# Mutating a nanobody against a DUF309 protein

Our target is a DUF309 domain-containing protein from Cyanophyceae: MLPDHLSSDDWPPAFWLGVEQFNQQEFYACHDTLEAIWLEAADPQRTFYQGILQIAVALYHLSNHNWQGAVTLLGEGLHRLSHYPNDYANLDLDRFREDCYTLLQALQPLGPDTLAGWLPQWQATHPLPRLVTASPGQPC

Here is the starting nanobody, numbered sequentially along its chain: QVQLQESGGGLVQPGGSLRLSCAASGDTSSISRMGWYRQSPGKQRELVATIKSDGSTKHVYSVKGRFTISRENAKNAWYLQMNSLKPEDTGVYYCHAISLIPSESWGQGTQVTVSS

Predicted starting complex, target first:
């Protein structure tokens, strides 16, 4: 019996570095870290990495007031992540997707000229999405 | 939209060499990374080598020391020099480009066959 080289519990160390970078809002560094493992990954992990990557780049664009980049990549990343279980990679992916979707809904009506004025007010009451561990014992 | 076209594939004996070329056209100004992937029958497409716009390269372990990726910055062209070819290198080789994630582009593929 051959071992499974890429089970849901056998993630490369660089994936966890990328998660840490994401949660510290180091979105450009997160992008670089996850891109490196994404290039060599096979599905189902490859598309998962791409979804997280896209959201990291989206949040990078958000911080630079690039409305179109933020909306586009947030939507595309959410679409890719929609195919995964709520606790994939032992992360609370359900909460992450919900927080990203709430942000996307708030962004979509703004347009490029209103983002810079809007963002500080939004962030005062809405922390940026985070990748946190799933609750123990939850079924897939 | 970026279009990629590979050339240089073919039949070669074990120990031989081939040089693959990829030409990019279309909206090429934002390409940040180029790569070569390959697909053997019955397997998923796998990375072979990649090169960033700053010239830094990465080669997967199975080809390190035998294959070299390079880029001609002025021509929007990338190359894979393949030396000491083995039957295990047989497959369809795809050119790959990344333009400001999420935009990735693929060529149509070029066949490389290593056999006596």
């Amino acid at each position: 019996m051959l071992p499974d080289h890429l089970s849901s519990d056998d993630w490369p160390p660089a994936f966890w570095l990328g998660v840490e970078q994401f949660n510290q809002q180091e979105f450009y560094a997160c992008h670089d870290t996850l891109e490196a493992i994404w290039l060599e990954a096979a599905d189902p992990q490859r598309t998962f990495y791409q979804g997280i990557l896209q959201i990291a780049v989206a949040l990078y664009h958000l911080s630079n007031h690039n409305w179109q980049g933020a909306v586009t990549l947030l939507g595309e990343g959410l679409h890719r992540l929609s195919h995964y279980p709520n606790d994939y990679a032992n992360l609370d992916l359900d909460r992450f997707r919900e927080d990203c979707y709430t942000l996307l809904q708030a962004l979509q009506p703004l347009g490029p000229d209103t983002l810079a004025g809007w963002l500080p007010q939004w962030q005062a009451t809405h922390p940026l999405p985070r990748l946190v561990t799933a609750s123990p014992g939850q079924p897939c | 939209q970026v279009q990629l076209q590979e050339s240089g594939g073919g039949l070669v004996q074990p120990g031989g060499s081939l040089r693959l070329s990829c030409a990019a056209s279309g909206d090429t100004s934002s390409i940040s990374r180029m790569g070569w992937y390959r697909q053997s029958p019955g397997k998923q497409r796998e990375l072979v080598a990649t090169i960033k716009s700053d010239g830094s390269t990465k080669h997967v372990y199975s080809v390190k020391g035998r294959f070299t990726i390079s880029r001609e910055n002025a021509k929007n062209a990338w190359y894979l020099q393949m030396n000491s070819l083995k039957p295990e290198d047989t497959g369809v080789y795809y050119c790959h480009a990344i333009s400001l994630i999420p935009s990735e582009s693929w060529g149509q593929g070029t066949q490389v066959t290593v056999s006596s």

Every structure and binding effect we discuss is a computer prediction, not a measurement.

## p.Arg33Asn

We begin in CDR1 with p.Arg33Asn, and predicted binding is far weaker. In the parent, our best design so far, Arg33 forms a salt bridge with target Glu35 and rests against target Leu39. Asparagine is shorter and neutral, so it probably can do neither. The variant cannot be placed reliably on the target, and we keep arginine.

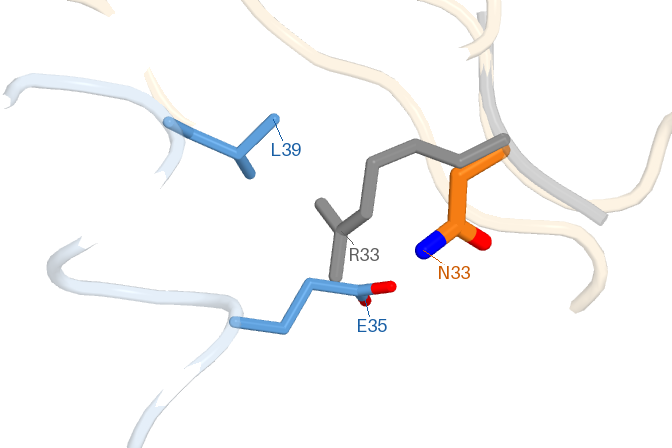
The p.Arg33Asn variant is laid onto the parent's pose, with the old side chain gray, the new one orange, and target Glu35 and Leu39 blue. Dashes in these pictures mark polar contacts in a single prediction; only those that persist from model to model count as bonds in the text.

## p.Lys58Arg

In CDR2, p.Lys58Arg leaves predicted binding about the same. Both positively charged side chains lie against target Glu40 and pair with its charge. Arginine adds a hydrogen bond to the backbone of target Ala36, without evident benefit, so lysine stays.

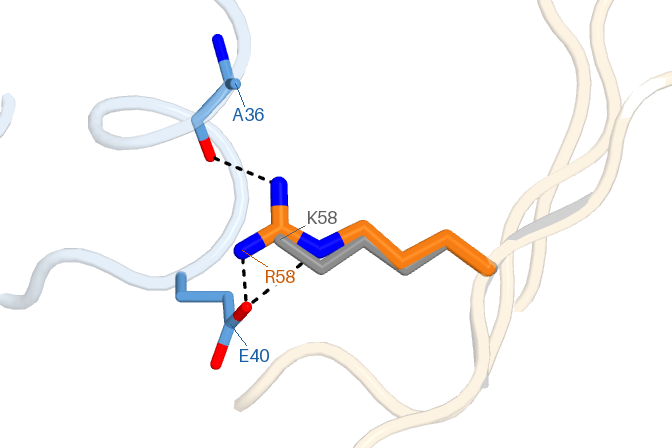
Here is p.Lys58Arg beside target Ala36 and Glu40.

## p.Arg33Gln

The calculation strongly disfavors p.Arg33Gln. Glutamine reaches farther than asparagine, yet again no dependable binding mode emerges. Neither amide can replace the salt bridge to target Glu35, which suggests that charge matters here. The parent stands.

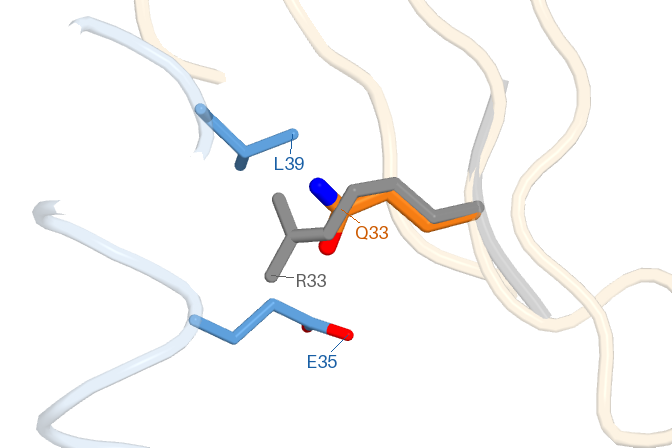
The p.Arg33Gln variant is overlaid on the parent's pose near target Glu35 and Leu39.

## p.Glu104Asp

With p.Glu104Asp in CDR3, predicted binding is much weaker. The parent's Glu104 leans on target Trp38 and forms a salt bridge with target Arg46. Aspartate keeps the charge but is one methylene shorter, so reach may be the problem, although the modelled complex is too uncertain to tell us. We retain glutamate.

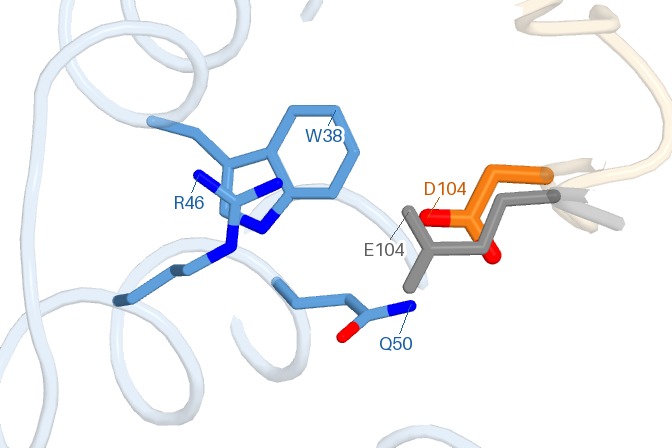
This view shows p.Glu104Asp with target Trp38, Arg46 and Gln50.

## p.Leu100Phe

Also in CDR3, p.Leu100Phe is favored by the calculation. Leucine has no consistent contact with the target. Phenylalanine settles against target Tyr28, His31 and Val57, and its backbone hydrogen-bonds to that histidine. A broad, flat ring plausibly suits this partly aromatic helical surface. This variant becomes the parent.

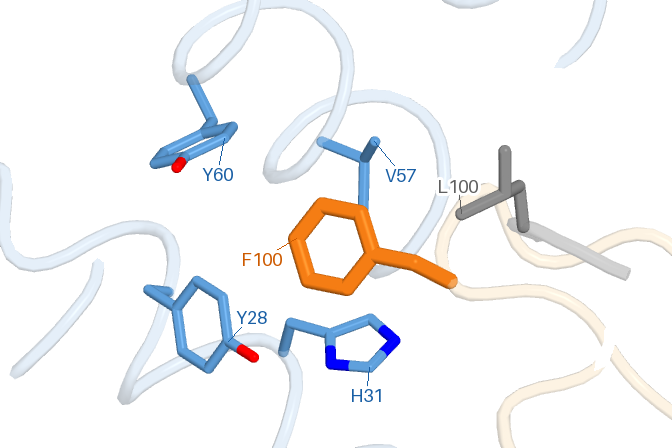
We see p.Leu100Phe among target Tyr28, His31, Val57 and Tyr60.

## p.Ser103Arg

Predicted binding is stronger with p.Ser103Arg. The small CDR3 serine has no lasting partner on the target, whereas arginine forms a salt bridge with target Glu76. Its length and positive charge seem to bring an unused acidic group within reach. We carry Arg103 forward.

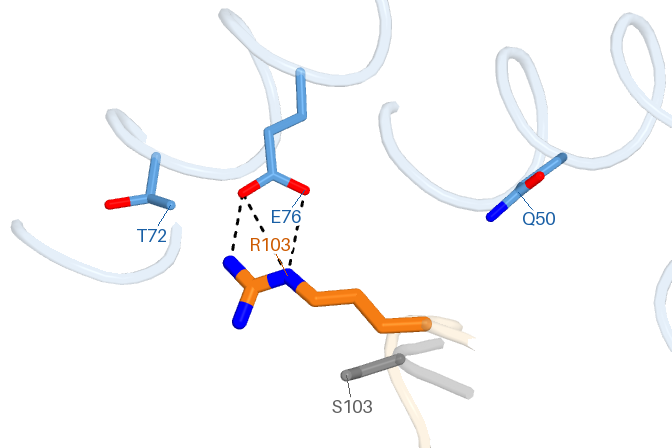
Target Gln50, Thr72 and Glu76 are drawn around p.Ser103Arg.

## p.Ile98Phe

Next comes p.Ile98Phe, which the calculation heavily disfavors. In the parent's CDR3, isoleucine sits against target Trp38. Phenylalanine keeps that contact and also touches target Glu35. Around it, binder His96 gains contact with target Trp38 and binder Phe100 with target Tyr60, while binder Pro102 loses its contact with Trp38.

Notice that added contacts need not mean a better fit. The larger ring may disturb how the loop sits around the tryptophan. Isoleucine stays.

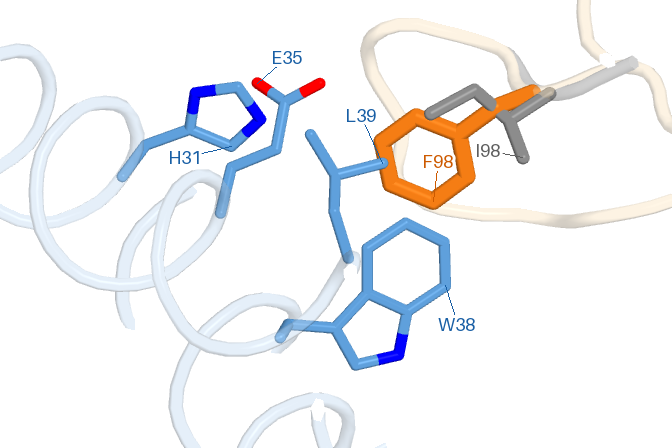
Here p.Ile98Phe appears with target His31, Glu35, Trp38 and Leu39.

## p.Ile101Ser

The mutation p.Ile101Ser strengthens predicted binding. Either residue at this CDR3 position touches target Leu73, but with serine, neighboring binder Phe100 also reaches target Tyr60. Perhaps shedding a branched side chain lets the loop settle. That same Tyr60 contact appears in the disfavored p.Ile98Phe variant, however, so it guarantees nothing. Ser101 joins the parent.

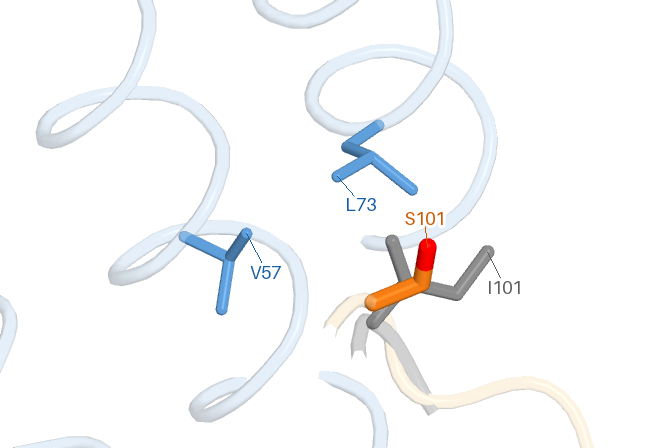
This close-up shows p.Ile101Ser with target Val57 and Leu73.

## p.Lys58Tyr

Back in CDR2, p.Lys58Tyr makes essentially no difference to predicted binding. Lysine's salt bridge to target Glu40 gives way to a hydrogen bond and packing against the same residue. The exchange looks roughly even, suggesting that a positive charge is optional here. The parent is unchanged.

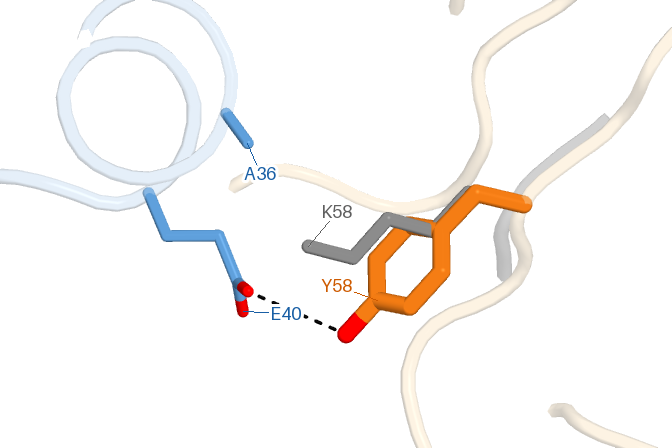
Target Ala36 and Glu40 accompany p.Lys58Tyr.

## p.Phe100Met

Predicted binding becomes far weaker with p.Phe100Met. Methionine preserves the contacts with target Tyr28, His31 and Tyr60, along with the backbone hydrogen bond, but loses target Val57. Taken with the earlier leucine, this suggests that being hydrophobic is not enough, and that a rigid ring fills the site better. We keep phenylalanine.

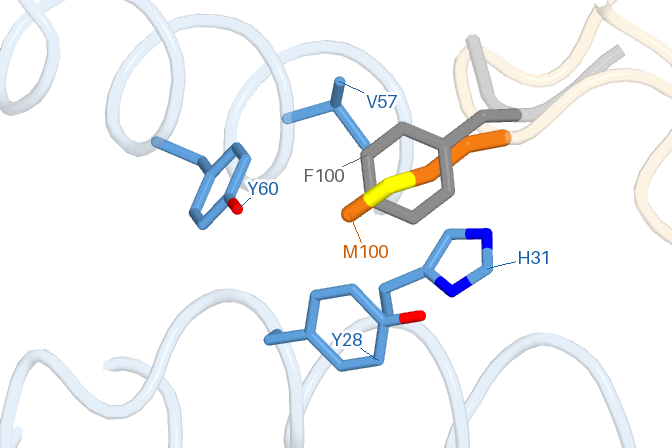
We see p.Phe100Met beside target Tyr28, His31, Val57 and Tyr60.

## p.Arg33Tyr

In CDR1, p.Arg33Tyr is strongly disfavored by the calculation. A tyrosine ring could in principle cover target Leu39, but it offers no positive charge to target Glu35. As with the two amides, we get no trustworthy arrangement of the complex, and Arg33 remains.

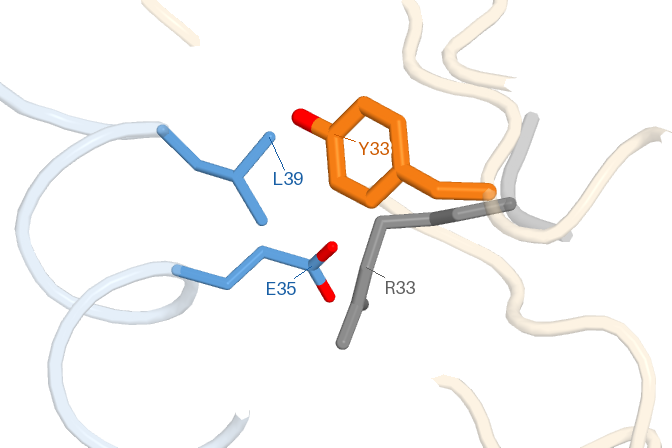
The p.Arg33Tyr variant is superimposed on the parent's pose by target Glu35 and Leu39.

## p.Glu104Ile

The p.Glu104Ile variant has much weaker predicted binding. Isoleucine might seem a reasonable neighbor for target Trp38, but it cannot pair with target Arg46, and the nanobody's placement becomes uncertain. Recalling aspartate, we can infer that this position needs both charge and length. Glutamate stays.

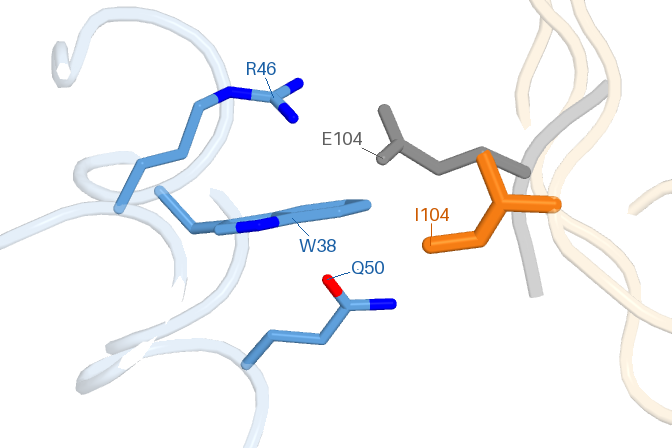
The p.Glu104Ile variant is set onto the parent's pose with target Trp38, Arg46 and Gln50.

## p.Pro102Ala

The calculation favors p.Pro102Ala in CDR3. Like proline, alanine nestles against target Trp38 and Leu53 and makes a backbone hydrogen bond to target Gln50. The difference is next door, where the backbone of binder Ser101 gains a hydrogen bond to target Gln54. Proline's ring restricts the main chain, so removing it may allow this adjustment. We adopt Ala102.

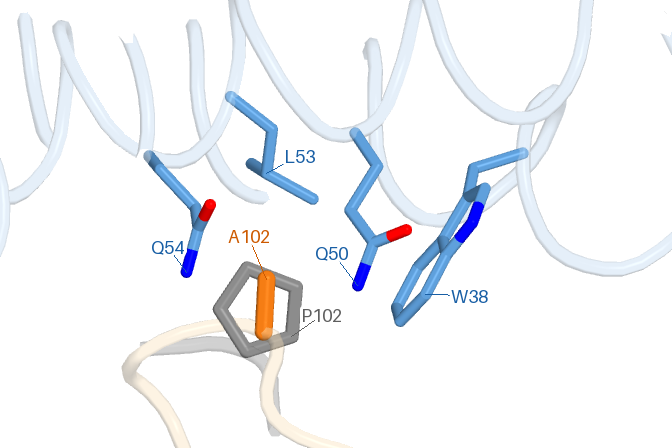
Here is p.Pro102Ala with target Trp38, Gln50, Leu53 and Gln54.

## p.Ser32His

With p.Ser32His, predicted binding is effectively unchanged. This CDR1 serine only grazes target Glu35, while histidine hydrogen-bonds to it and lies against target His31. The contacts do not explain why this brings no gain. We stay with serine.

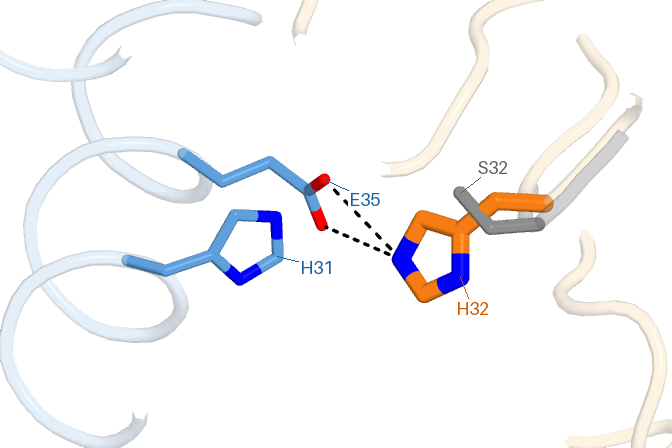
Target His31 and Glu35 are shown next to p.Ser32His.

## p.Met34Ser/p.Lys58Tyr/p.Ile98Val/p.Ser101Gln

The combination p.Met34Ser/p.Lys58Tyr/p.Ile98Val/p.Ser101Gln gives stronger predicted binding. At CDR1 position 34, neither residue makes a persistent target contact. Binder Tyr58 again trades the salt bridge with target Glu40 for a hydrogen bond and packing. In CDR3, the smaller Val98 holds on to target Trp38 but gives up the contact that isoleucine makes with target Glu35 in this parent. Binder Gln101 keeps the backbone bond to target Gln54 and the contact with target Leu73, and its longer side chain adds a hydrogen bond to target His61.

That new bond is an appealing explanation, but the mutations arrive together, so we cannot credit any one of them. Only p.Lys58Tyr has been tried alone, and it is neutral in an earlier parent. All four are carried forward.

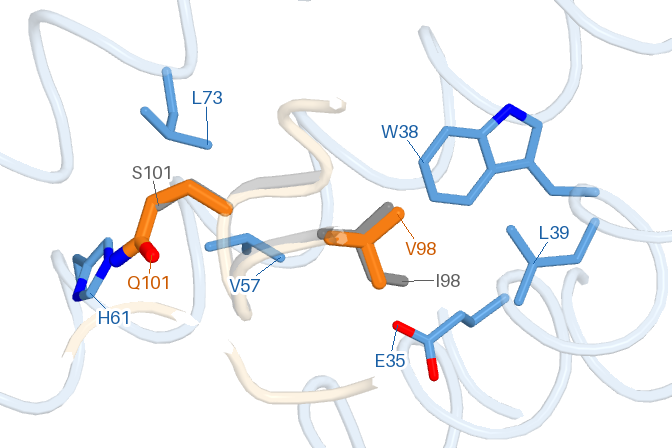
The mutations p.Ser101Gln and p.Ile98Val appear with target Glu35, Trp38, Leu39, Val57, His61 and Leu73.

## The resulting nanobody

This last variant is the best overall, with a confidently modelled interface and far stronger predicted binding than the starting design. It carries p.Met34Ser/p.Lys58Tyr/p.Ile98Val/p.Leu100Phe/p.Ile101Gln/p.Pro102Ala/p.Ser103Arg.

Here is its sequence: QVQLQESGGGLVQPGGSLRLSCAASGDTSSISRSGWYRQSPGKQRELVATIKSDGSTYHVYSVKGRFTISRENAKNAWYLQMNSLKPEDTGVYYCHAVSFQARESWGQGTQVTVSS

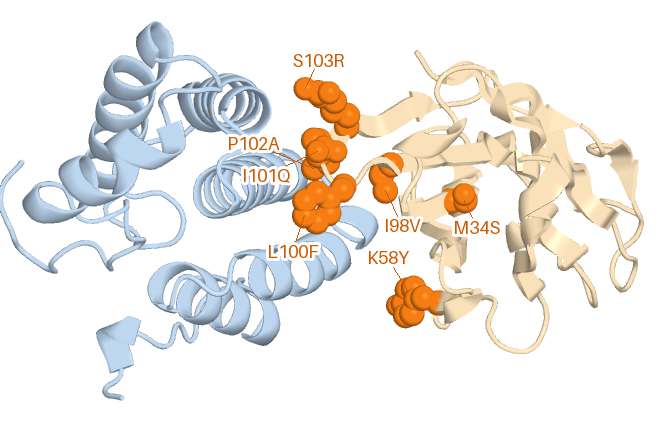
The whole final complex shows the target in pale blue and the binder in pale orange, with side chains that differ from the start as orange spheres.

## What this target wants from a binder

On this mostly helical surface, the predictions favor long, charged binder side chains facing opposite charges: Arg33 for target Glu35, Arg103 for target Glu76, and Glu104 for target Arg46.

They also favor a closely fitted CDR3. Position 100 does best with an aromatic ring against target Tyr28, His31, Val57 and Tyr60. Around target Trp38, modest nonpolar side chains are preferred, with valine or isoleucine at binder position 98 and alanine at 102. A polar serine or glutamine suits position 101, and the loop's backbone bonds to target Gln50 and Gln54.

Binder position 58 is more forgiving, accepting lysine, arginine or tyrosine opposite target Glu40. In the framework, Tyr37 hydrogen-bonds to target Arg46 and the Leu39 backbone, while Leu47 covers target Leu39 and Glu40, though no variant tests either position.

Finally, the calculations argue against neutral replacements for binder Arg33, a shorter or uncharged residue at 104, a bulky ring at 98, and giving up the ring at 100.